Our target is the protein-export protein SecB from Alphaproteobacteria: MSEETTQPEVRQVSQYIKDLSFENPKGTAGLNMASKKRPDIDIGVQVQGNKLEDDHYESVIHLNVTAKVDGEVMFLVELAYGSVWIFKDVPQDQLSPLVLIHAPSMAFPFARRIIADVTRDGSFPPLMMDPIDFAALYRRNQDNQASGETETPESIN

We start from this 64-residue minibinder: GSIEVEFEFGELDEEEREELEEFKEAIERYARRGEPFTLSIFQRLMARYPPLFAKATRYRIRVR

Co-folded model of the target and the binder:
Amino acid sequence: MSEETTQPEVRQVSQYIKDLSFENPKGTAGLNMASKKRPDIDIGVQVQGNKLEDDHYESVIHLNVTAKVDGEVMFLVELAYGSVWIFKDVPQDQLSPLVLIHAPSMAFPFARRIIADVTRDGSFPPLMMDPIDFAALYRRNQDNQASGETETPESIN
Amino acid sequence: GSIEVEFEFGELDEEEREELEEFKEAIERYARRGEPFTLSIFQRLMARYPPLFAKATRYRIRVR
């Protein structure tokens, strides 16, 4: 019984840490400062897409967290959190949104937990990130890339 | 693949140096088994070796 038939397939294969770093440049003094005055938190978010073999794609969330008190850095966290997906028989114009919106939206809770765990184990109060609007991030990147040259086909950004 | 780990500390005593070597061996076991370095594995390592993460002024874990 042959149909024309391939249904689209969207499936997560795995998630993993690609790169994680933590720094507390002031040591105990930074802990004391952060316990007495709430740090000002700055969070940078970027998403990178990579085409792998066959119908496999990697989505990577890059998080850069800086906590400051009175202009001095209390801690820094950098995280590259990857997930691999199968996107099979999907329309070509849906690949970028799948890799750059859907995949990071599904992976983000795990990345958020890593940030909380790392800050807690560094003896700071655990940092719980707010939700991120990956669709809005995607639209901003689309607008930026429309005004400049695009990358190669192997990169999805 | 491999998992590279760096820690920076002010001072470590002998027991803490032994824990650091144990941590590196644990990481190598995961890398040799070919398992993805998941949140669950990372949480288990942090729970088993808390002084390393609390005393480090900087650390980095990179998966190739």

The site has two parts. The binder's second strand pairs, backbone to backbone, with a SecB strand and the loop after it, from Lys18 to Asn24. Alongside, the binder's second helix rests on a SecB helix that offers hydrophobic Phe110, Ile114 and Val118, and charged Arg113, Asp117 and Asp121.

Nothing here is measured: every structure and every effect on binding is a model's prediction. Each set of mutations goes into the best binder so far, which we'll call the working design.

Adding Arg62His and Val63Lys to the starting binder should make binding weaker. Both sit at the end of the second strand. His62 gains a hydrogen bond to target Asp19, which the arginine only grazes. Lys63 keeps valine's backbone bond to target Lys18, but puts one lysine against another, which may outweigh that gain.

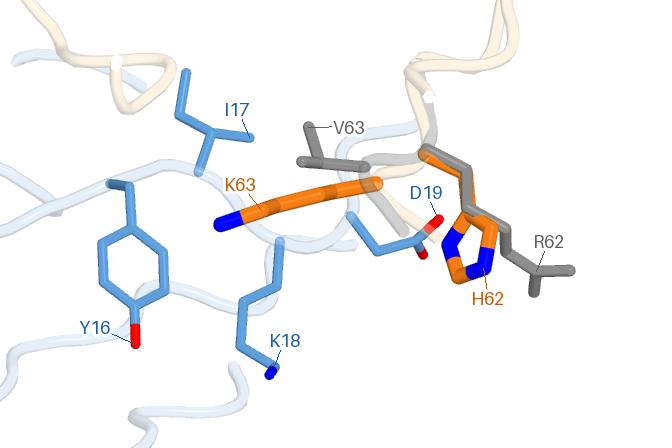
Val63Lys and Arg62His are shown near target Lys18 and Asp19, with old side chains in gray, new ones in orange and target residues in blue. The close-ups each come from a single predicted structure, whose polar contacts are dashed; the text counts only contacts that most of the models share.

When Tyr59Ile, Arg60Ser and Ile61Leu are introduced, predicted binding is greatly weakened. The original residues form the middle of the pairing strand: Tyr59 lies against target Phe22, Arg60 makes a salt bridge with target Asp19, and Ile61 bonds to the backbone of target Leu20. The variant cannot be placed reliably, so we can't say which contacts suffer.

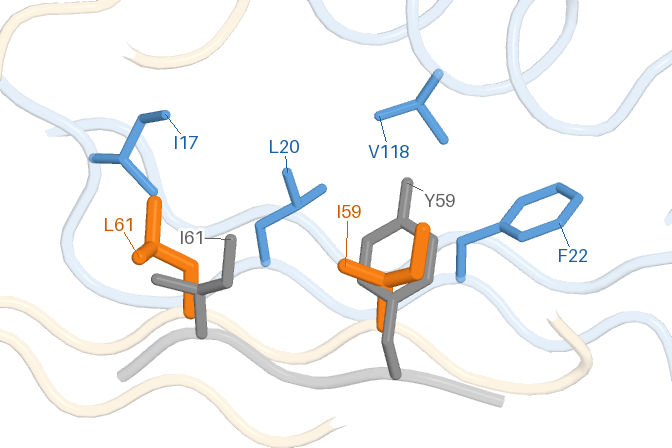
Tyr59Ile and Ile61Leu are shown with target Ile17, Leu20, Phe22 and Val118.

For the design with Phe37Trp, Leu39Arg and Ala54Ser, the prediction is a large loss in affinity. Trp37 preserves the loop's contacts with target Ile17, and Ser54 makes a backbone bond to target Asp121. The likeliest culprit is in the second helix, where Leu39 nestles against target Phe110, Arg113 and Ile114. Arginine keeps only the Ile114 packing and brings its positive charge near Arg113.

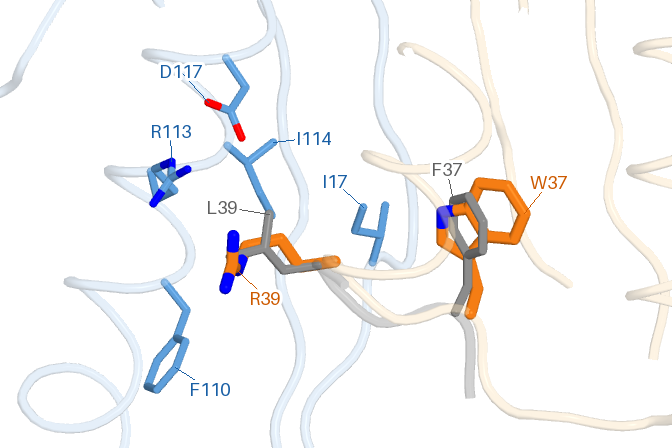
Leu39Arg and Phe37Trp appear beside target Ile17, Phe110, Arg113 and Ile114.

With Arg58Asn and Arg60Gln, the modelled interface is likely far worse than the working design's. On the strand, Arg58 leans on target Glu23 and Arg60 pairs with target Asp19. Removing two positive charges beside acidic residues plausibly costs attraction, though there is no dependable pose to inspect.

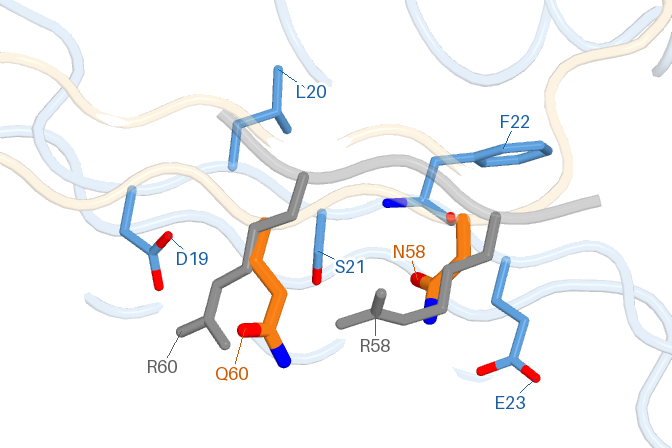
Arg58Asn and Arg60Gln are laid onto the earlier design's pose, along target Asp19 to Glu23.

Adding Leu39Ala, Phe53Ile and Tyr59Trp is expected to make binding much weaker. Little Ala39 touches target Tyr81 and Ile114 but gives up Phe110 and Arg113. In the third helix, Phe53 brushes target Asp121 and Gly122, while isoleucine brushes only Asp121. Binder Met46 also comes away from target Asp117 and Asp121. Trp59 reaches further, to target Leu20 and Val118, apparently without making up for those losses.

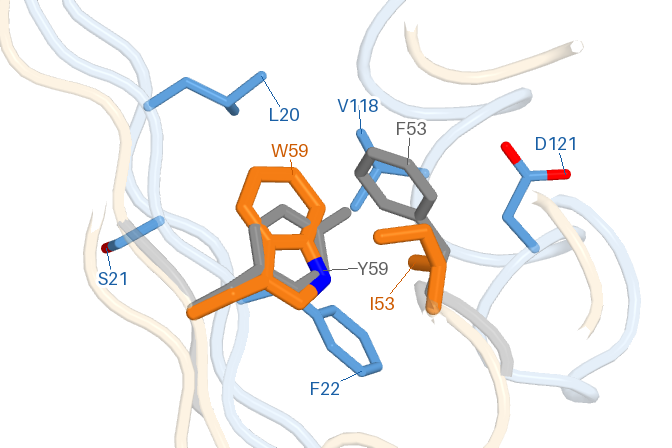
Tyr59Trp and Phe53Ile are drawn with target Leu20, Phe22, Val118 and Asp121.

When Gln43Glu and Val63Thr go in, predicted binding improves. In the second helix, Gln43 hydrogen-bonds to target Asp117; glutamate instead forms a salt bridge with target Arg113, despite staying close to the negative Asp117. Thr63 keeps the backbone pairing with target Lys18, and its hydroxyl adds a bond to the backbone of target Ile17. Either new interaction could be responsible, and we carry both mutations forward.

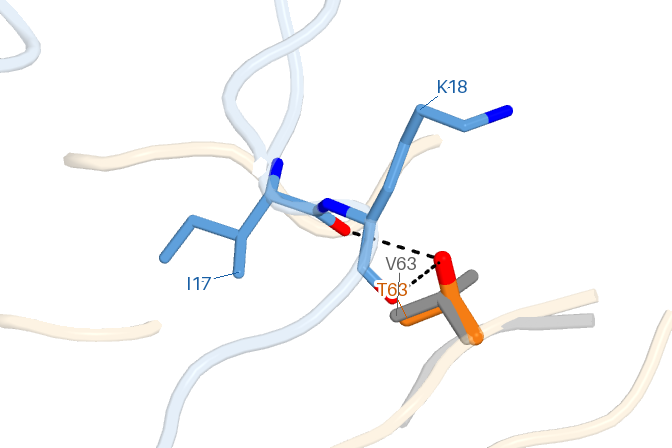
Val63Thr is shown beside target Ile17 and Lys18.

Now Glu43Asn, Phe53Gly and Ala54Val: a large loss in computed affinity. Asparagine lacks the charge for the bridge to target Arg113. Glycine may loosen the third helix, where Ala54 in the working design makes a backbone bond to target Asp121. Without a trustworthy pose, these remain guesses.

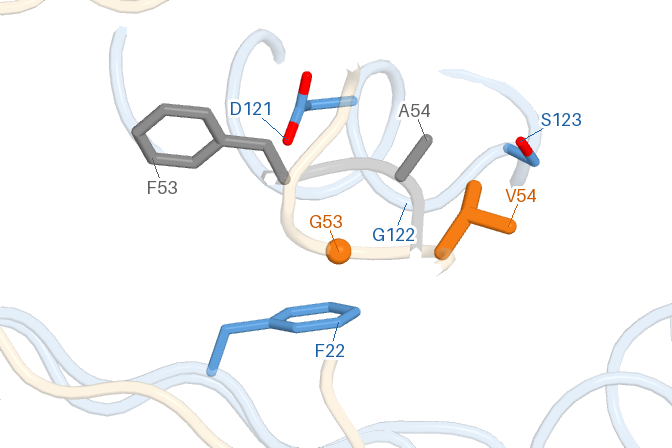
Ala54Val and Phe53Gly appear with target Phe22, Asp121, Gly122 and Ser123.

The predicted interface for Glu43Gln, Thr57Pro and Tyr59Trp is likely worse than the working design's. Gln43 trades the bridge to target Arg113 for its old hydrogen bond to Asp117. On the strand, Pro57 retains a backbone bond to target Asn24, and Trp59 again reaches target Leu20 and Val118. The lost bridge is one possible cause.

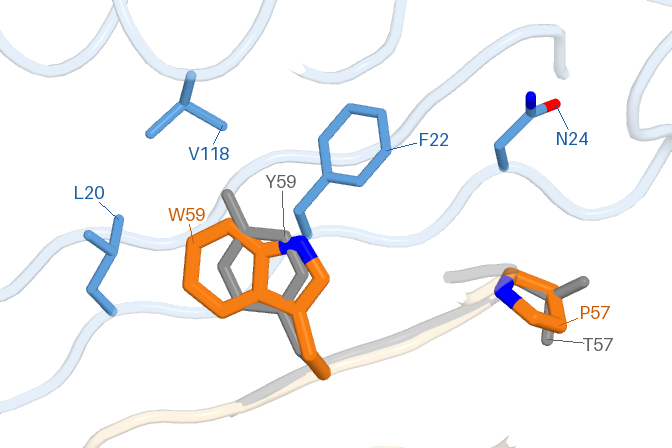
Tyr59Trp and Thr57Pro are shown with target Leu20, Phe22, Asn24 and Val118.

Adding Phe53Ile and Thr57Pro should, by prediction, weaken binding sharply. The bond to target Asn24 survives, but Ile53 has no lasting contact with SecB, and binder Met46 slips off target Asp117. Perhaps the phenylalanine ring helps position its neighbours, or rigid proline strains the strand.

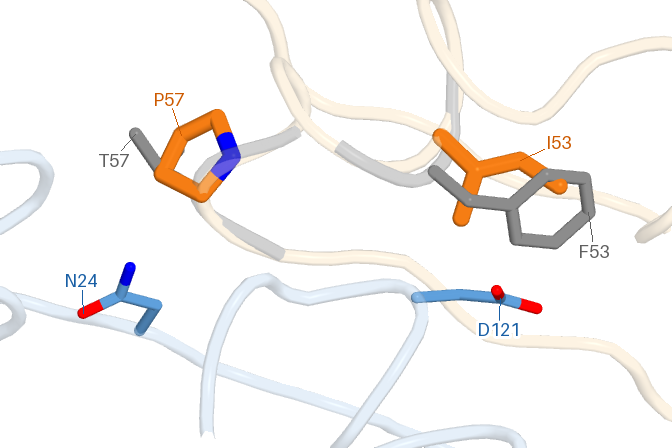
Thr57Pro and Phe53Ile are drawn beside target Asn24 and Asp121.

When Thr38Asn, Phe42Met and Ala56Asn are introduced, modelled binding is much weaker. Thr38 and Ala56 are loop residues that only skim the target, whereas Phe42, in the second helix, spans target Ile17, Leu20 and Val118. Flexible methionine may fill that hydrophobic space less well than a ring, but the variant's placement is too uncertain to tell.

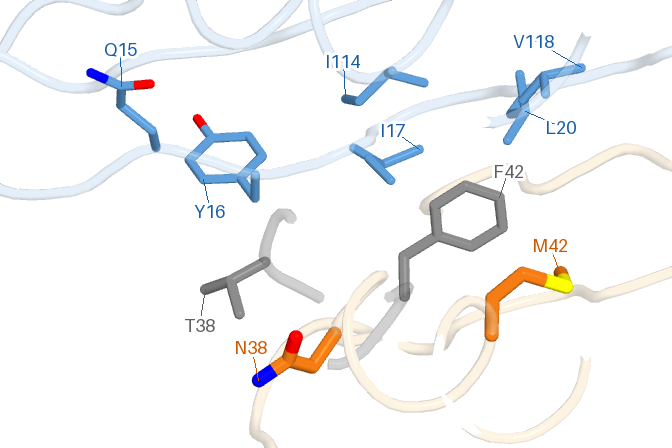
Phe42Met and Thr38Asn are laid onto the earlier design's pose, near target Tyr16, Ile17, Leu20 and Val118.

For Phe53Ile with Thr63Val, we get a large predicted loss in affinity. Valine has no hydroxyl, so the bond to target Ile17 goes. Ile53 only grazes target Asp121, and binder Met46 loses both of its aspartate partners. Strand and helix each give something up.

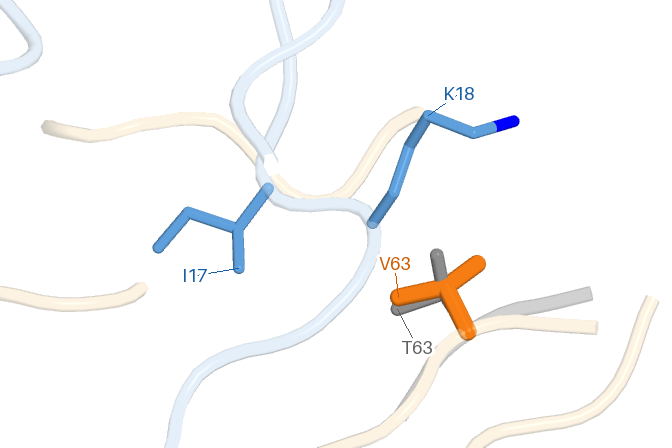
Thr63Val appears next to target Ile17 and Lys18.

With Phe53Leu and Arg60Tyr, the computed interface is likely far poorer than the working design's. Tyr60 still rests on target Ser21 but, being neutral, cannot form the bridge to Asp19. Leu53 hardly meets the target, and binder Met46 leaves target Asp117. Binder Phe42 picks up target Ile114, which seems too little compensation.

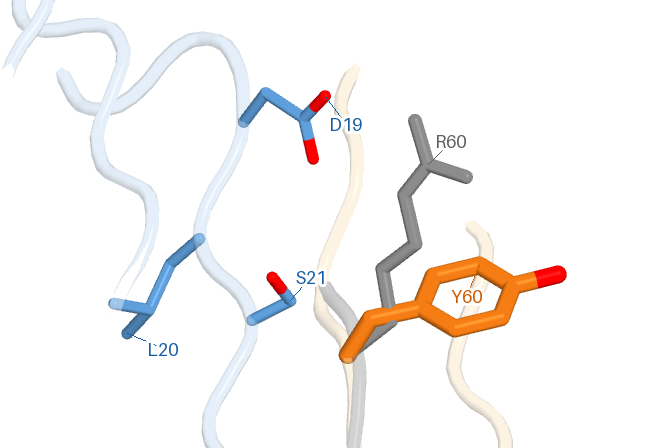
Arg60Tyr is shown with target Asp19, Leu20 and Ser21.

Adding Glu43Lys and Thr63Glu is predicted to make binding far weaker. No convincing pose emerges, so we reason from the old contacts. Lys43 would face target Arg113 with a like charge, and Glu63 would lack the hydroxyl that bonds to target Ile17.

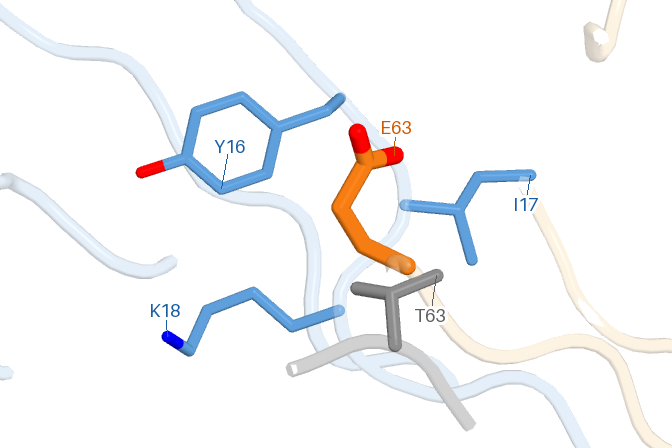
Thr63Glu is drawn with target Tyr16, Ile17 and Lys18.

When Glu11Gly, Met46Leu and Tyr59Phe enter the working design, predicted binding improves. Tyr59 packs against target Phe22 alone; phenylalanine also reaches Leu20 and Val118, plausibly because a ring without a hydroxyl suits this oily patch. Leu46 keeps methionine's contacts with target Asp117 and Asp121, Gly11 sits in a loop off the interface, and binder Phe42 shifts from target Val118 to Ile114. We can't divide the credit, and all three mutations are carried forward.

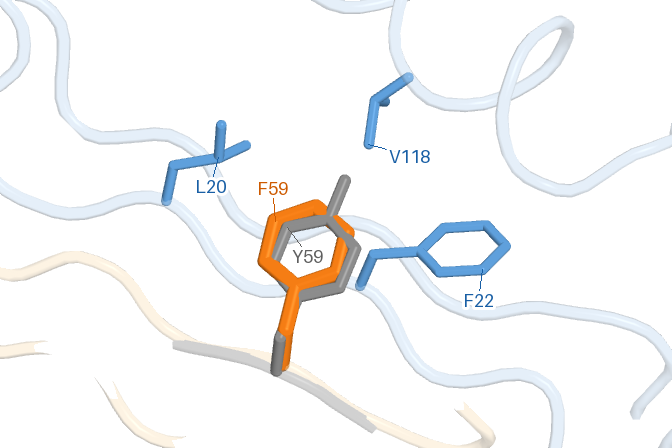
Tyr59Phe appears among target Leu20, Phe22 and Val118.

Next, Lys24Ala, Pro51Gly and Thr63Val: a loss in predicted affinity. Binder positions 24 and 51, in the first and third helices, have no stable target contact before or after, though glycine could loosen the fold. Binder Phe42 regains target Val118, and the visible cost is again threonine's bond to target Ile17.

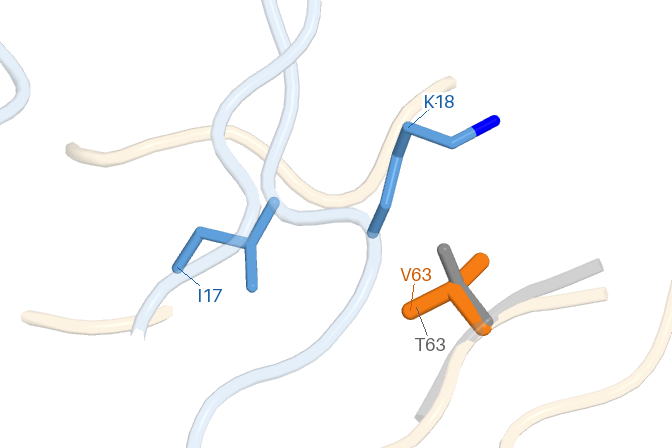
Thr63Val is shown against target Ile17 and Lys18.

The modelled interface for Glu35Gln, Thr57Pro and Thr63Val is likely much worse than the working design's. Loop position 35 stays off the target, and Pro57 keeps its bond to target Asn24. Val63 loses the bond to target Ile17, and binder Phe59 loses target Val118. Those losses may matter more than several gains elsewhere, including a bridge from binder Arg60 to target Glu78.

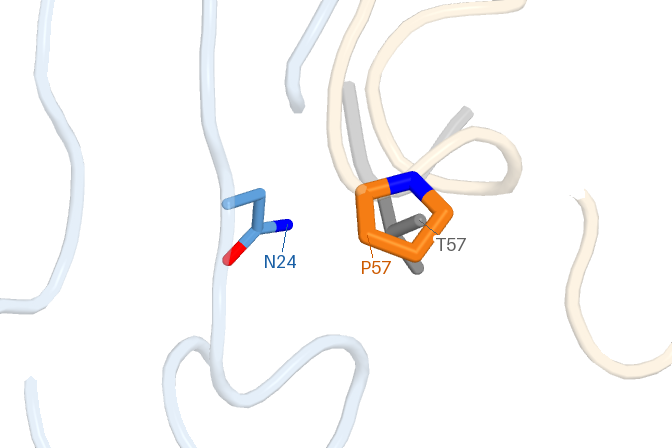
Thr57Pro is drawn beside target Asn24.

Adding Phe53Ile and Thr57Pro to this newer working design is expected to weaken binding greatly. This time Ile53 settles against target Phe22, Val118, Asp121 and Gly122, with a backbone hydrogen bond to Asp121, and Pro57 holds on to target Asn24. Binder Phe59 does lose target Val118, but overall the contacts don't explain so large a drop.

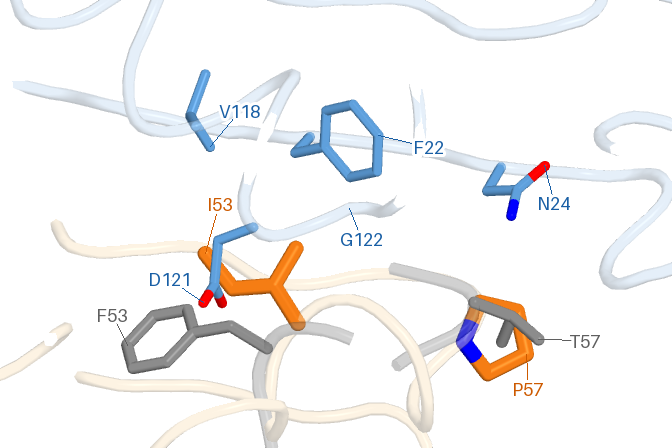
Phe53Ile and Thr57Pro appear with target Phe22, Asn24, Val118, Asp121 and Gly122.

When Glu43Arg, Phe53Leu and Phe59Trp are introduced, computed binding falls steeply. The variant has no reliable placement. Arg43 would turn the attraction to target Arg113 into repulsion, while the other mutations remove a ring from the third helix and enlarge the one facing target Phe22. Any of these could contribute.

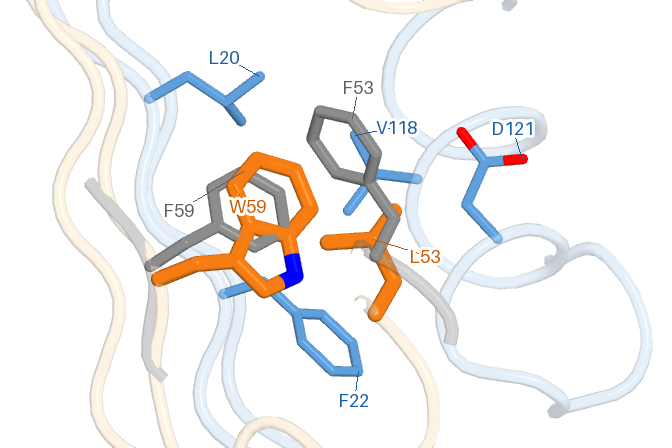
Phe59Trp and Phe53Leu are shown with target Leu20, Phe22, Val118 and Asp121.

For Arg44Ala with Phe53Ile, the prediction is a loss in affinity. Position 44, in the second helix, makes no persistent target contact either way. Ile53 now lies against target Phe22 and Asp121, while binder Phe59 loses its packing with target Phe22 and Val118. Isoleucine may be displacing that ring here, at a cost that a new bridge from binder Arg58 to target Glu23 doesn't cover.

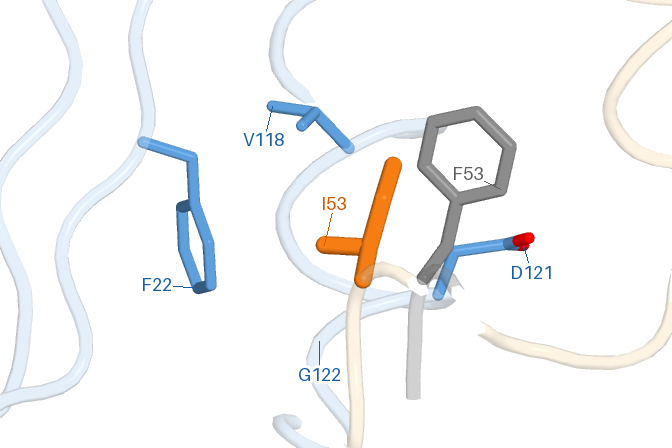
Phe53Ile is drawn with target Phe22, Val118, Asp121 and Gly122.

So the best design overall, predicted to bind more tightly than the start, carries Glu11Gly, Gln43Glu, Met46Leu, Tyr59Phe and Val63Thr: GSIEVEFEFGGLDEEEREELEEFKEAIERYARRGEPFTLSIFERLLARYPPLFAKATRFRIRTR

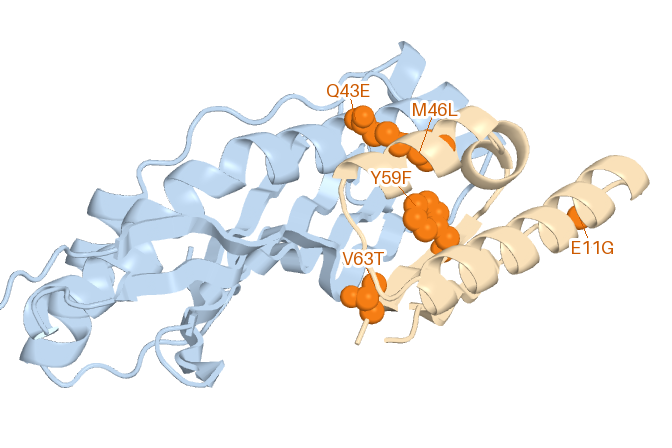
The whole final complex is shown with the target in pale blue, the binder in pale orange and the side chains that differ from the start as orange spheres.

What does SecB want from a binder? Since the mutations always come in groups, each preference is an inference. The predictions favor a binder strand, positions 57 to 63, paired with the target's backbone. Along it, they favor phenylalanine at 59 for target Leu20, Phe22 and Val118, arginines at 58 and 60 beside target Glu23 and Asp19, and threonine at 63 to bond with the backbone of target Ile17. In the preceding part of the binder, loop residues Pro36 and Phe37 cover target Tyr16 and Ile17.

On the binder's second helix, they favor hydrophobic Leu39, Phe42 and Leu46, with a negative charge at 43 facing target Arg113. They also favor keeping binder Phe53, light as its contacts are, since every design that replaces it fares worse. And they argue against proline at 57, positive charges at 39 or 43, a very small side chain at 39, and giving up the charge at 60 or the hydroxyl at 63.